A glutamate on one strand of the target, the small ribosomal subunit protein bS6 from Planctomycetota, met both a tyrosine and an arginine from the framework of the starting nanobody. The site also included an adjacent helix and nearby loops. All structures and binding effects described here were computed, and experiments might give different results.

Target: MAERLYECMFLLDSGRYAQDPQGTEKIVQEILERCEAELVVSTPWQEGKLAYEIDGHRKGLHYLTYFKMDASQVTAFARICKLNEVVIRQLLLDHDEKLFSLLTQQVQPPESEESQEEPVAVGAGAEKSSTDDASSTEGDK

Starting nanobody: DVQLQASGGGSVQAGGSLRLSCVASQNISDFYNMGWYRQVPGSQRERVALIGYSGTRYAGSVEGRFTISRDNAKNSIYLQMNNLKPEDSAVYYCRAFYRGSYWGQGTQVTVSS

Computed backbone of the complex, before any changes:
Amino acid sequence: MAERLYECMFLLDSGRYAQDPQGTEKIVQEILERCEAELVVSTPWQEGKLAYEIDGHRKGLHYLTYFKMDASQVTAFARICKLNEVVIRQLLLDHDEKLFSLLTQQVQPPESEESQEEPVAVGAGAEKSSTDDASSTEGDK
Amino acid sequence: DVQLQASGGGSVQAGGSLRLSCVASQNISDFYNMGWYRQVPGSQRERVALIGYSGTRYAGSVEGRFTISRDNAKNSIYLQMNNLKPEDSAVYYCRAFYRGSYWGQGTQVTVSS
């Protein structure tokens, strides 16, 4: 099994989010479904002005996700995000099971703890991967 | 506040069929996806089938034998299990996902040879 445990911070078009929050979240869900990923938790994290303009955007919504995905999908994931007009940037990180469990518990509201999904029992951590140049914006300014 | 009630488990001989049902306490259109998982004592839950925006997905061990479906009018998803094998014996759980997971109570499936 080549399944790994990922965190991804998406930077999304805040104008689209303001118009249709649920529809914007569905776009992230659809991207991950195309990569055969299994979401564990997702949440809007922070919306606000960017330190500088990125691809014509001065604001963005940071959207935090934790999911399981086969490592072979990392390149496709990055490509799909790059082609999606709602996704401005993304930062993909892999985690070992212990850290992943801790982070996903901290993100969930107390009431959703009863709904938590158990982590994959794996003795080895995943290799870290950066799947995109999205967190770098020097080219835009 | 979200409740999922799974049913339809039971005992069947190898080669037989069962249909599991999962009824949600709210409109299932409120969830981003739903699915079926199974667990044998001492093992992790494994995903069996998923239904979401991109369609359906199945574990390789059940592909071609199991079918997940959705009925929004009844707030339900189903798992049609055909050509059952002893290794399909497990407790089956329904899951709904919206920013986090909601789990139903398990329903036991036992396949005897």
């Amino acid at each position: 099994m080549a399944e790994r445990l990922y965190e991804c911070m998406f930077l999304l078009d805040s104008g689209r989010y303001a118009q249709d929050p649920q529809g914007t979240e569905k776009i992230v869900q659809e991207i991950l479904e195309r990569c055969e990923a299994e979401l564990v938790v997702s949440t809007p994290w922070q919306e606000g002005k960017l330190a500088y303009e990125i691809d014509g955007h001065r604001k963005g919504l940071h959207y935090l996700t934790y999911f399981k995905m086969d490592a072979s999908q990392v390149t496709a994931f990055a490509r799909i995000c790059k082609l999606n007009e709602v996704v401005i940037r993304q930062l993909l990180l892999d985690h070992d099971e212990k850290l992943f469990s801790l982070l996903t518990q901290q993100v969930q509201p107390p009431e959703s703890e009863e709904s938590q999904e158990e982590p994959v029992a794996v003795g080895a951590g995943a290799e870290k991967s950066s799947t995109d140049d999205a967190s770098s914006t020097e080219g835009d300014k | 506040d979200v409740q999922l009630q799974a049913s339809g488990g039971g005992s069947v001989q190898a080669g037989g069929s069962l249909r599991l049902s999962c009824v949600a306490s709210q409109n299932i259109s409120d969830f981003y996806n739903m699915g079926w998982y199974r667990q044998v004592p001492g093992s992790q839950r494994e995903r069996v089938a998923l239904i979401g925006y991109s369609g359906t997905r199945y574990a390789g061990s059940v592909e071609g034998r199991f079918t997940i479906s959705r009925d929004n009018a009844k707030n339900s998803i189903y798992l049609q299990m055909n050509n059952l094998k002893p290794e399909d014996s497990a407790v089956y759980y329904c899951r709904a996902f919206y920013r986090g997971s909601y789990w139903g109570q398990g329903t036991q499936v036992t396949v005897s040879s």

Residues were numbered sequentially along each chain, without an antibody numbering scheme. Every substitution was made in the binder, and each design was compared with its parent, the best design up to that point.

Design 1 changed tyrosine 32 to phenylalanine and asparagine 33 to glutamine in CDR1, and serine 54 to arginine in CDR2. Predicted affinity increased, and it became the parent. Phe32 lost the hydrogen bond to target Glu25 but gained packing against Lys26 and a backbone hydrogen bond to Gln29. The longer Gln33 reached the backbone of target Ala37 and Leu39, whereas asparagine had only grazed the target. Arg54 kept a backbone bond to target Glu33 but lay near the like-charged Arg34. No single substitution could be credited.

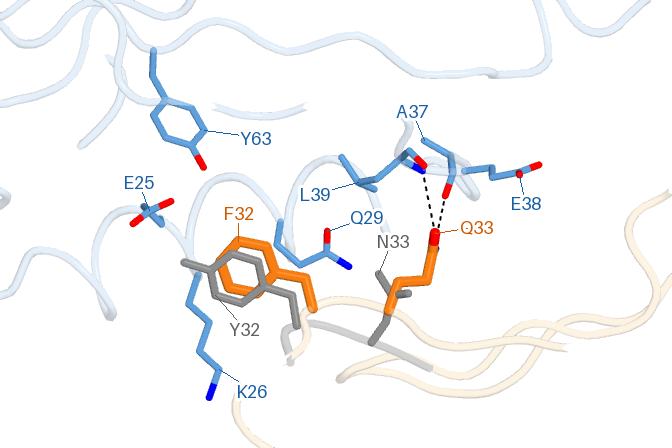
Binder positions 32 and 33 changed to phenylalanine and glutamine (old side chains gray, new orange), with target Glu25, Gln29, Ala37 and Leu39 in blue. Throughout, dashed lines are the polar contacts of just the one model drawn; the text counts only contacts that most of the models share.

Design 2, with phenylalanine 97 to methionine and serine 101 to valine in CDR3, showed a large predicted loss. Phe97 had rested on the target strand from Leu39 to Ser42, while Ser101 made only glancing contact. The variant could not be placed reliably, leaving the cause unresolved.

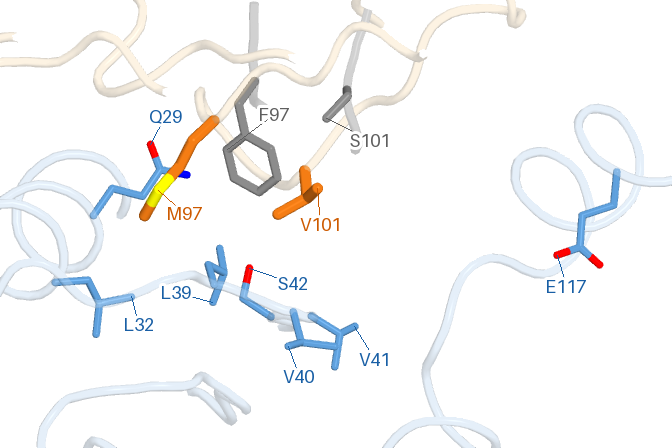
Binder positions 97 and 101 changed to methionine and valine, with target Leu39 to Ser42.

In design 3, glycine 55 to methionine in CDR2 was expected to enhance affinity and was carried forward. Met55 preserved the backbone hydrogen bond to target Glu33 and added packing against Glu33 and Glu36, probably covering surface that glycine had left bare. The binder shifted, moving its Phe32 from target Glu25 toward Glu33 and Leu39.

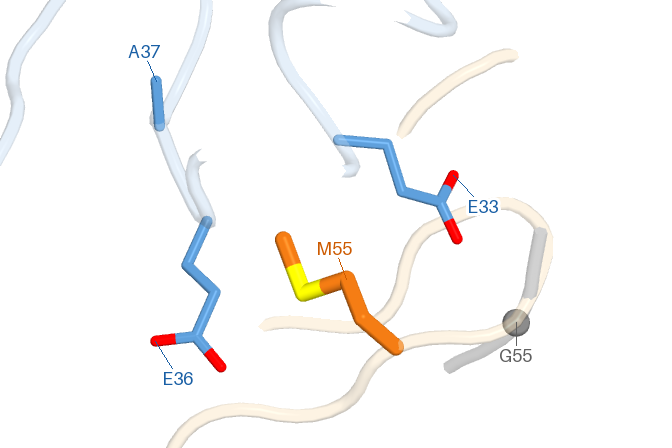
Glycine 55 to methionine, with target Glu33, Glu36 and Ala37.

Design 4 changed serine 101 to aspartate, and predicted affinity decreased. Serine had brushed target Val40, whereas aspartate made no lasting contact, and binder Phe32 lost packing on Gln29, Glu33 and Leu39. Added negative charge may have suited this acidic site poorly.

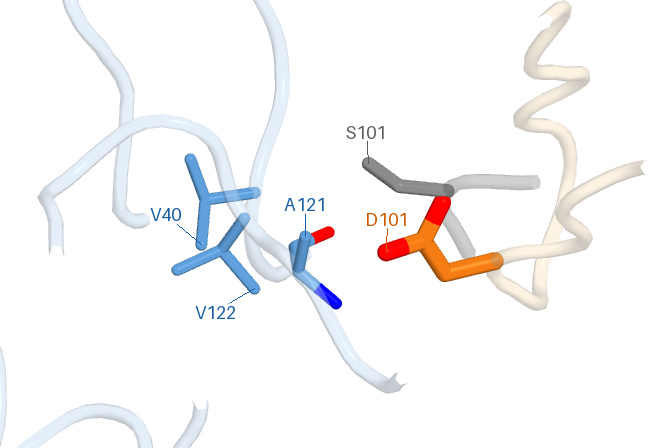
Serine 101 to aspartate, with target Val40.

Design 5 combined arginine 54 to asparagine with serine 101 to histidine and scored below the parent. Asn54 retained the backbone bond to target Glu33 but lost the salt bridge that Arg54 made with Glu30 in this parent. His101 added only faint contacts. The lost charge pair was a possible, unisolated cause.

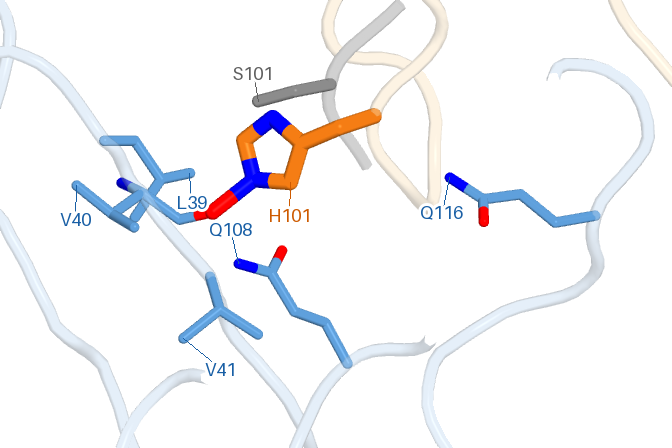
Serine 101 to histidine, with target Val40, Gln108 and Gln116.

In design 6, arginine 95 to tryptophan in CDR3 was expected to reduce affinity sharply. Arg95 had formed a salt bridge with target Glu38 and a hydrogen bond to the Leu39 backbone. A rigid, neutral ring was unlikely to replace both, and no dependable complex emerged.

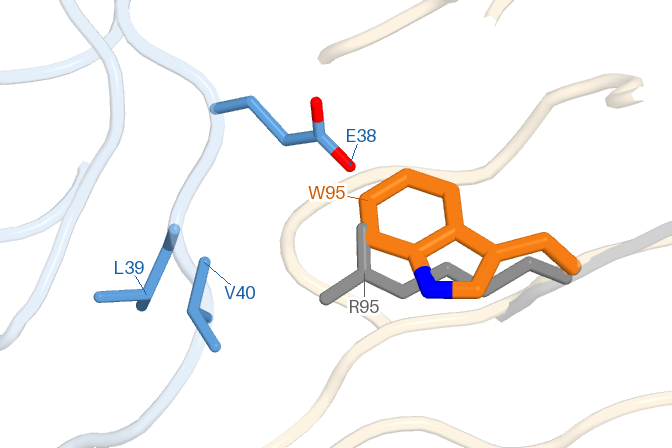
Arginine 95 to tryptophan, overlaid on the parent's pose, with target Glu38, Leu39 and Val40.

Design 7, carrying tyrosine 53 to leucine in CDR2 and arginine 95 to phenylalanine, scored far below the parent. The binder adopted a different pose. Leu53 kept the backbone bond to target Glu33 but lacked the tyrosine's hydrogen bond to Gln29. Phe95 made no persistent contact, so the links to target Glu38 and Leu39 at this position were lost.

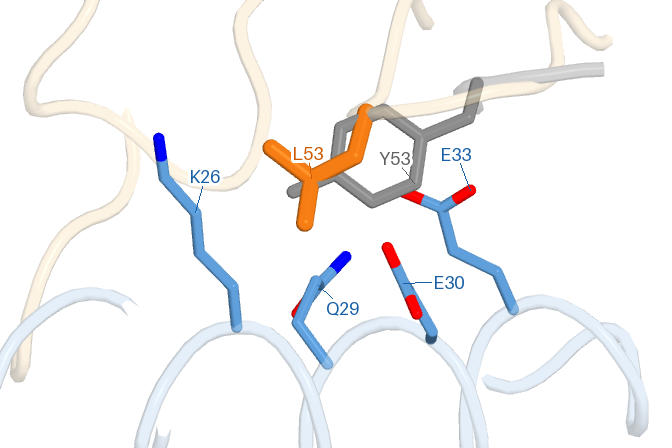
Tyrosine 53 to leucine, with target Lys26, Gln29, Glu30 and Glu33.

Design 8 changed phenylalanine 97 to arginine and tyrosine 102 to glycine in CDR3, and predicted affinity decreased greatly. No credible pose was obtained. Phe97 had covered target Leu39 and Val40, a nonpolar patch that might disfavor a charge. Tyr102 had no stable target contact, although glycine could have loosened the loop.

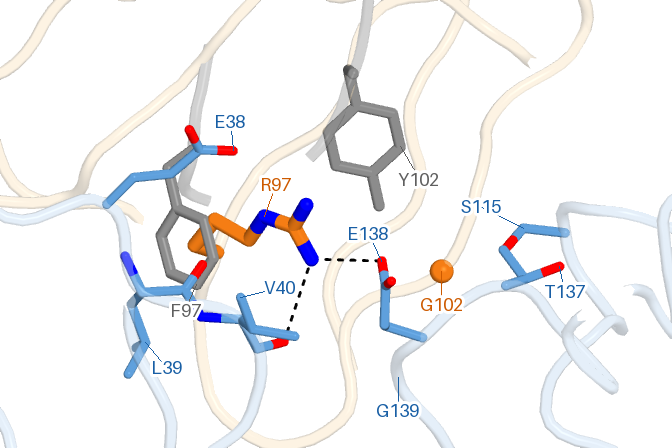
Binder positions 97 and 102 changed to arginine and glycine, with target Glu38, Leu39 and Val40.

For design 9, arginine 95 to tyrosine gave a large predicted loss. The binding geometry became uncertain. Tyrosine could donate a hydrogen bond but could not pair charges with target Glu38. All three aromatic replacements thus pointed to a need for arginine's charge, flexible reach or both.

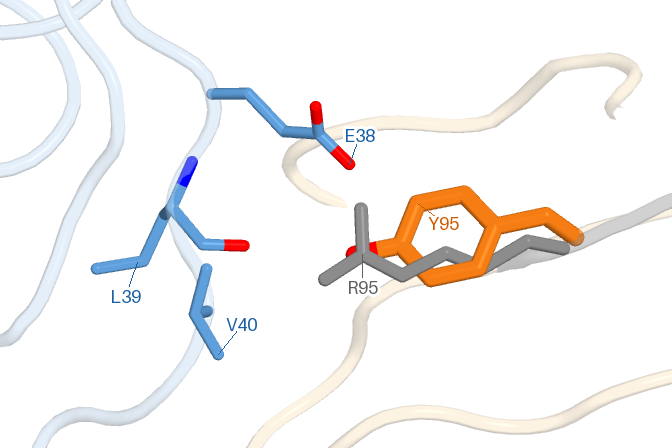
Arginine 95 to tyrosine, overlaid on the parent's pose, with target Glu38, Leu39 and Val40.

Design 10 changed glycine 100 to tyrosine in CDR3 and scored above the parent, which it replaced. Glycine had made no consistent contact, while the ring lay against target Val41, Gln108 and Pro109, apparently extending the interface. As the pose adjusted, binder Tyr98 gained a hydrogen bond to target Glu25, and Arg99 paired backbones with Ser42.

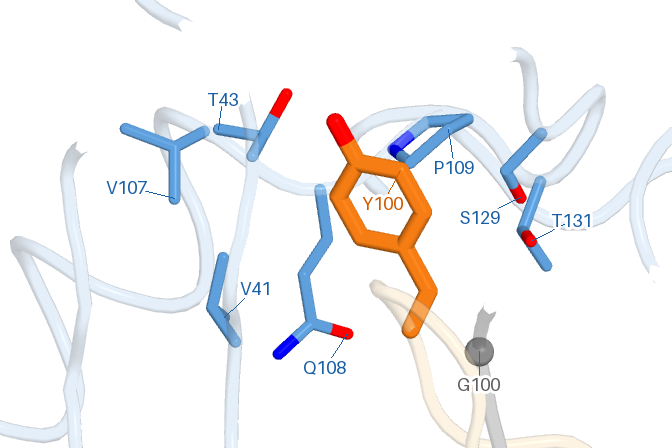
Glycine 100 to tyrosine, with target Val41, Gln108 and Pro109.

In design 11, phenylalanine 97 to asparagine left predicted affinity essentially unchanged, and the parent was retained. Asn97 still touched target Leu39 and traded packing on Val40 and Val41 for a hydrogen bond to the Val40 backbone. A polar bond to the strand could apparently compensate for the ring.

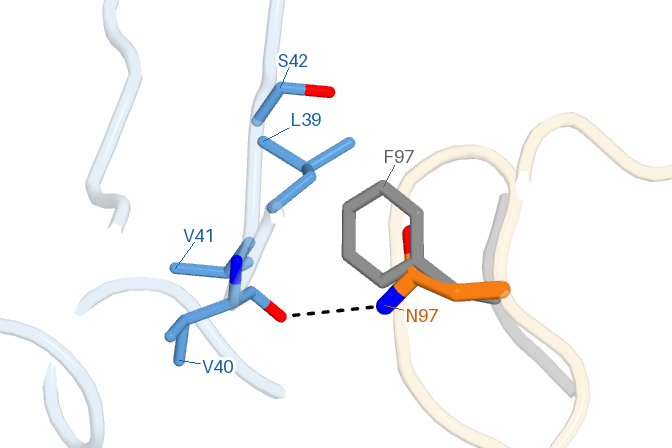
Phenylalanine 97 to asparagine, with target Leu39 to Ser42.

Design 12 introduced glutamine 33 to asparagine, leucine 50 to lysine in CDR2 and tyrosine 98 to phenylalanine in CDR3, with a steep predicted loss. The complex could not be modelled with confidence. In the parent, Gln33 bonded to the backbone of target Ala37 and Leu39, Leu50 lay against Glu38, and Tyr98 bonded to Glu25. Shorter reach, a new charge or the missing hydroxyl could each have contributed.

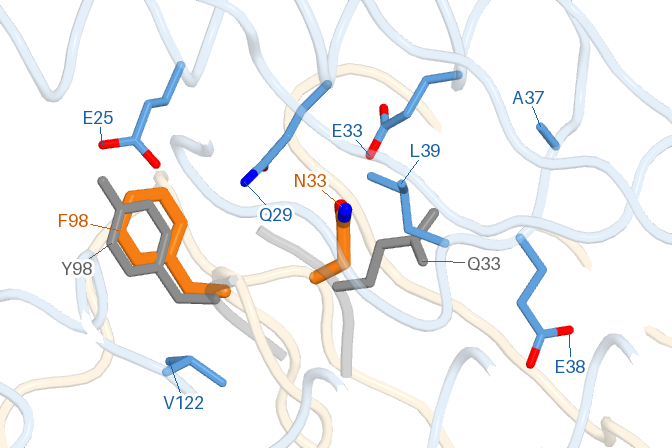
Binder positions 33 and 98 changed to asparagine and phenylalanine, with target Glu25, Ala37 and Leu39.

In design 13, tyrosine 98 to threonine was expected to reduce affinity. Threonine offered a hydroxyl but seemed too short to bond with target Glu25, and only skimmed Gln29 and Ser42. Its binder neighbors Arg99 and Tyr100 lost packing on target Ser42 and Val41, respectively.

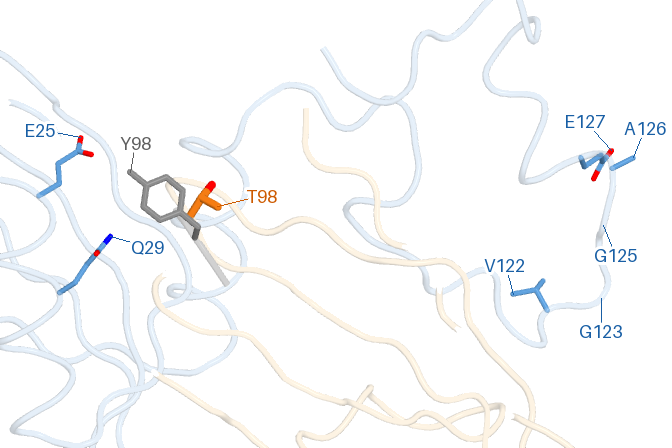
Tyrosine 98 to threonine, with target Glu25 and Gln29.

Design 14 paired glycine 52 to alanine in CDR2 with tyrosine 100 to leucine, giving a predicted gain and a new parent. Ala52 packed against target Glu33, which glycine had scarcely reached. Leu100 kept the nonpolar contacts with target Val41 and Pro109 while releasing Gln108, and binder Phe32 returned toward Glu25 and Lys26. Either substitution could have improved the fit.

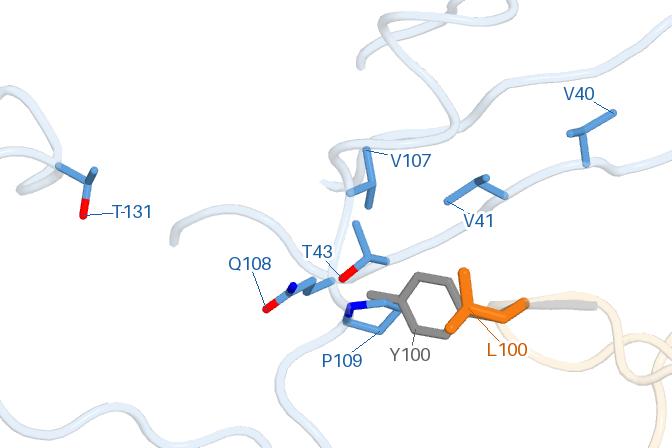
Tyrosine 100 to leucine, with target Val41, Gln108 and Pro109.

Design 15 changed alanine 52 to asparagine, and predicted affinity decreased substantially. Asn52 added a hydrogen bond to target Glu33, but the binder moved, and its Met55 lost both packing and a backbone bond with that glutamate. The larger side chain probably crowded a space that accommodated glycine or alanine.

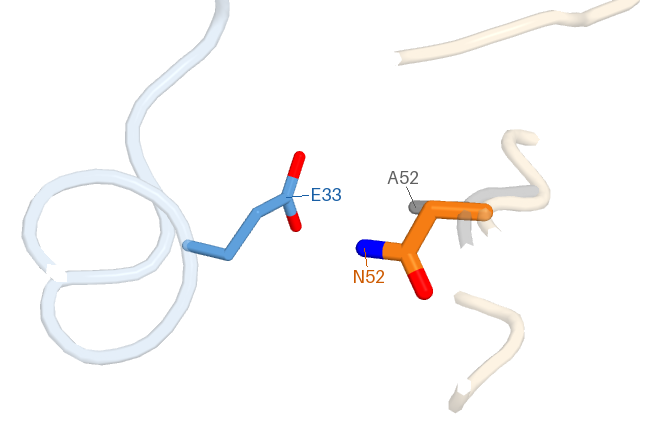
Alanine 52 to asparagine, with the parent overlaid on the new pose beside target Glu33.

Design 16, with arginine 54 to proline and phenylalanine 97 to leucine, scored far below the parent. It yielded no trustworthy pose. Proline lacks the amide hydrogen that probably supported the backbone bond from Arg54 to target Glu33, and leucine may have covered less of target Leu39 to Ser42 than the ring. The two effects were not separated.

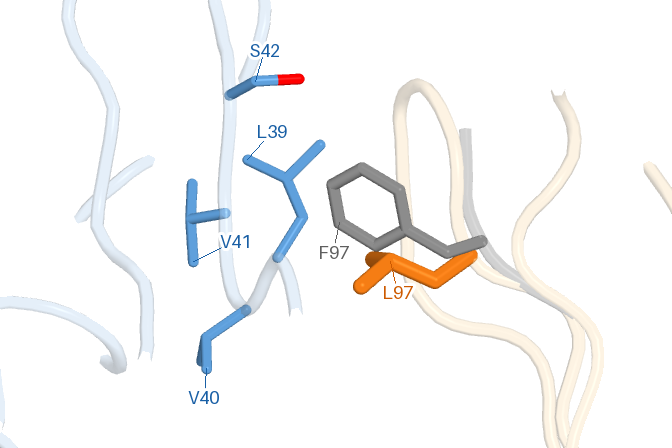
Phenylalanine 97 to leucine, overlaid on the parent's pose, with target Leu39 to Ser42.

Design 14 was the best overall, with a confidently modelled interface and a large predicted gain over the start. It carried Phe32, Gln33, Ala52, Arg54, Met55 and Leu100.

Final nanobody: DVQLQASGGGSVQAGGSLRLSCVASQNISDFFQMGWYRQVPGSQRERVALIAYRMTRYAGSVEGRFTISRDNAKNSIYLQMNNLKPEDSAVYYCRAFYRLSYWGQGTQVTVSS

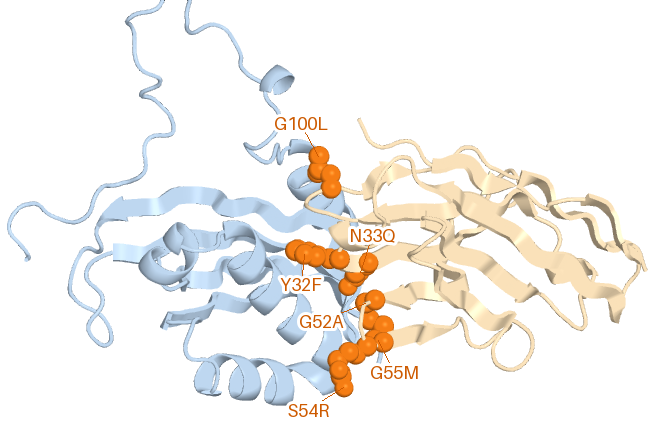
The final complex, with the target pale blue, the binder pale orange and side chains differing from the start as orange spheres.

The predictions favored a binder that surrounded the target's glutamates and bonded to its exposed backbone. Target Glu38 was held by binder Tyr37, Arg47 and Arg95, with Leu50 alongside, while Gln33 and Arg95 reached the Leu39 backbone. Target Glu33 was best served by backbone bonds from binder positions 53 to 55, a small residue at 52 and methionine at 55. Near target Glu25, the preferred design placed Phe32, the long hydrogen-bonding Tyr98 and the positive Arg99. Position 97 accepted phenylalanine or asparagine against the strand, and position 100 favored tyrosine or leucine against target Val41 and Pro109. The predictions argued against aromatic residues at binder position 95, asparagine at 52, threonine at 98 and aspartate at 101, and less certainly against proline at 54.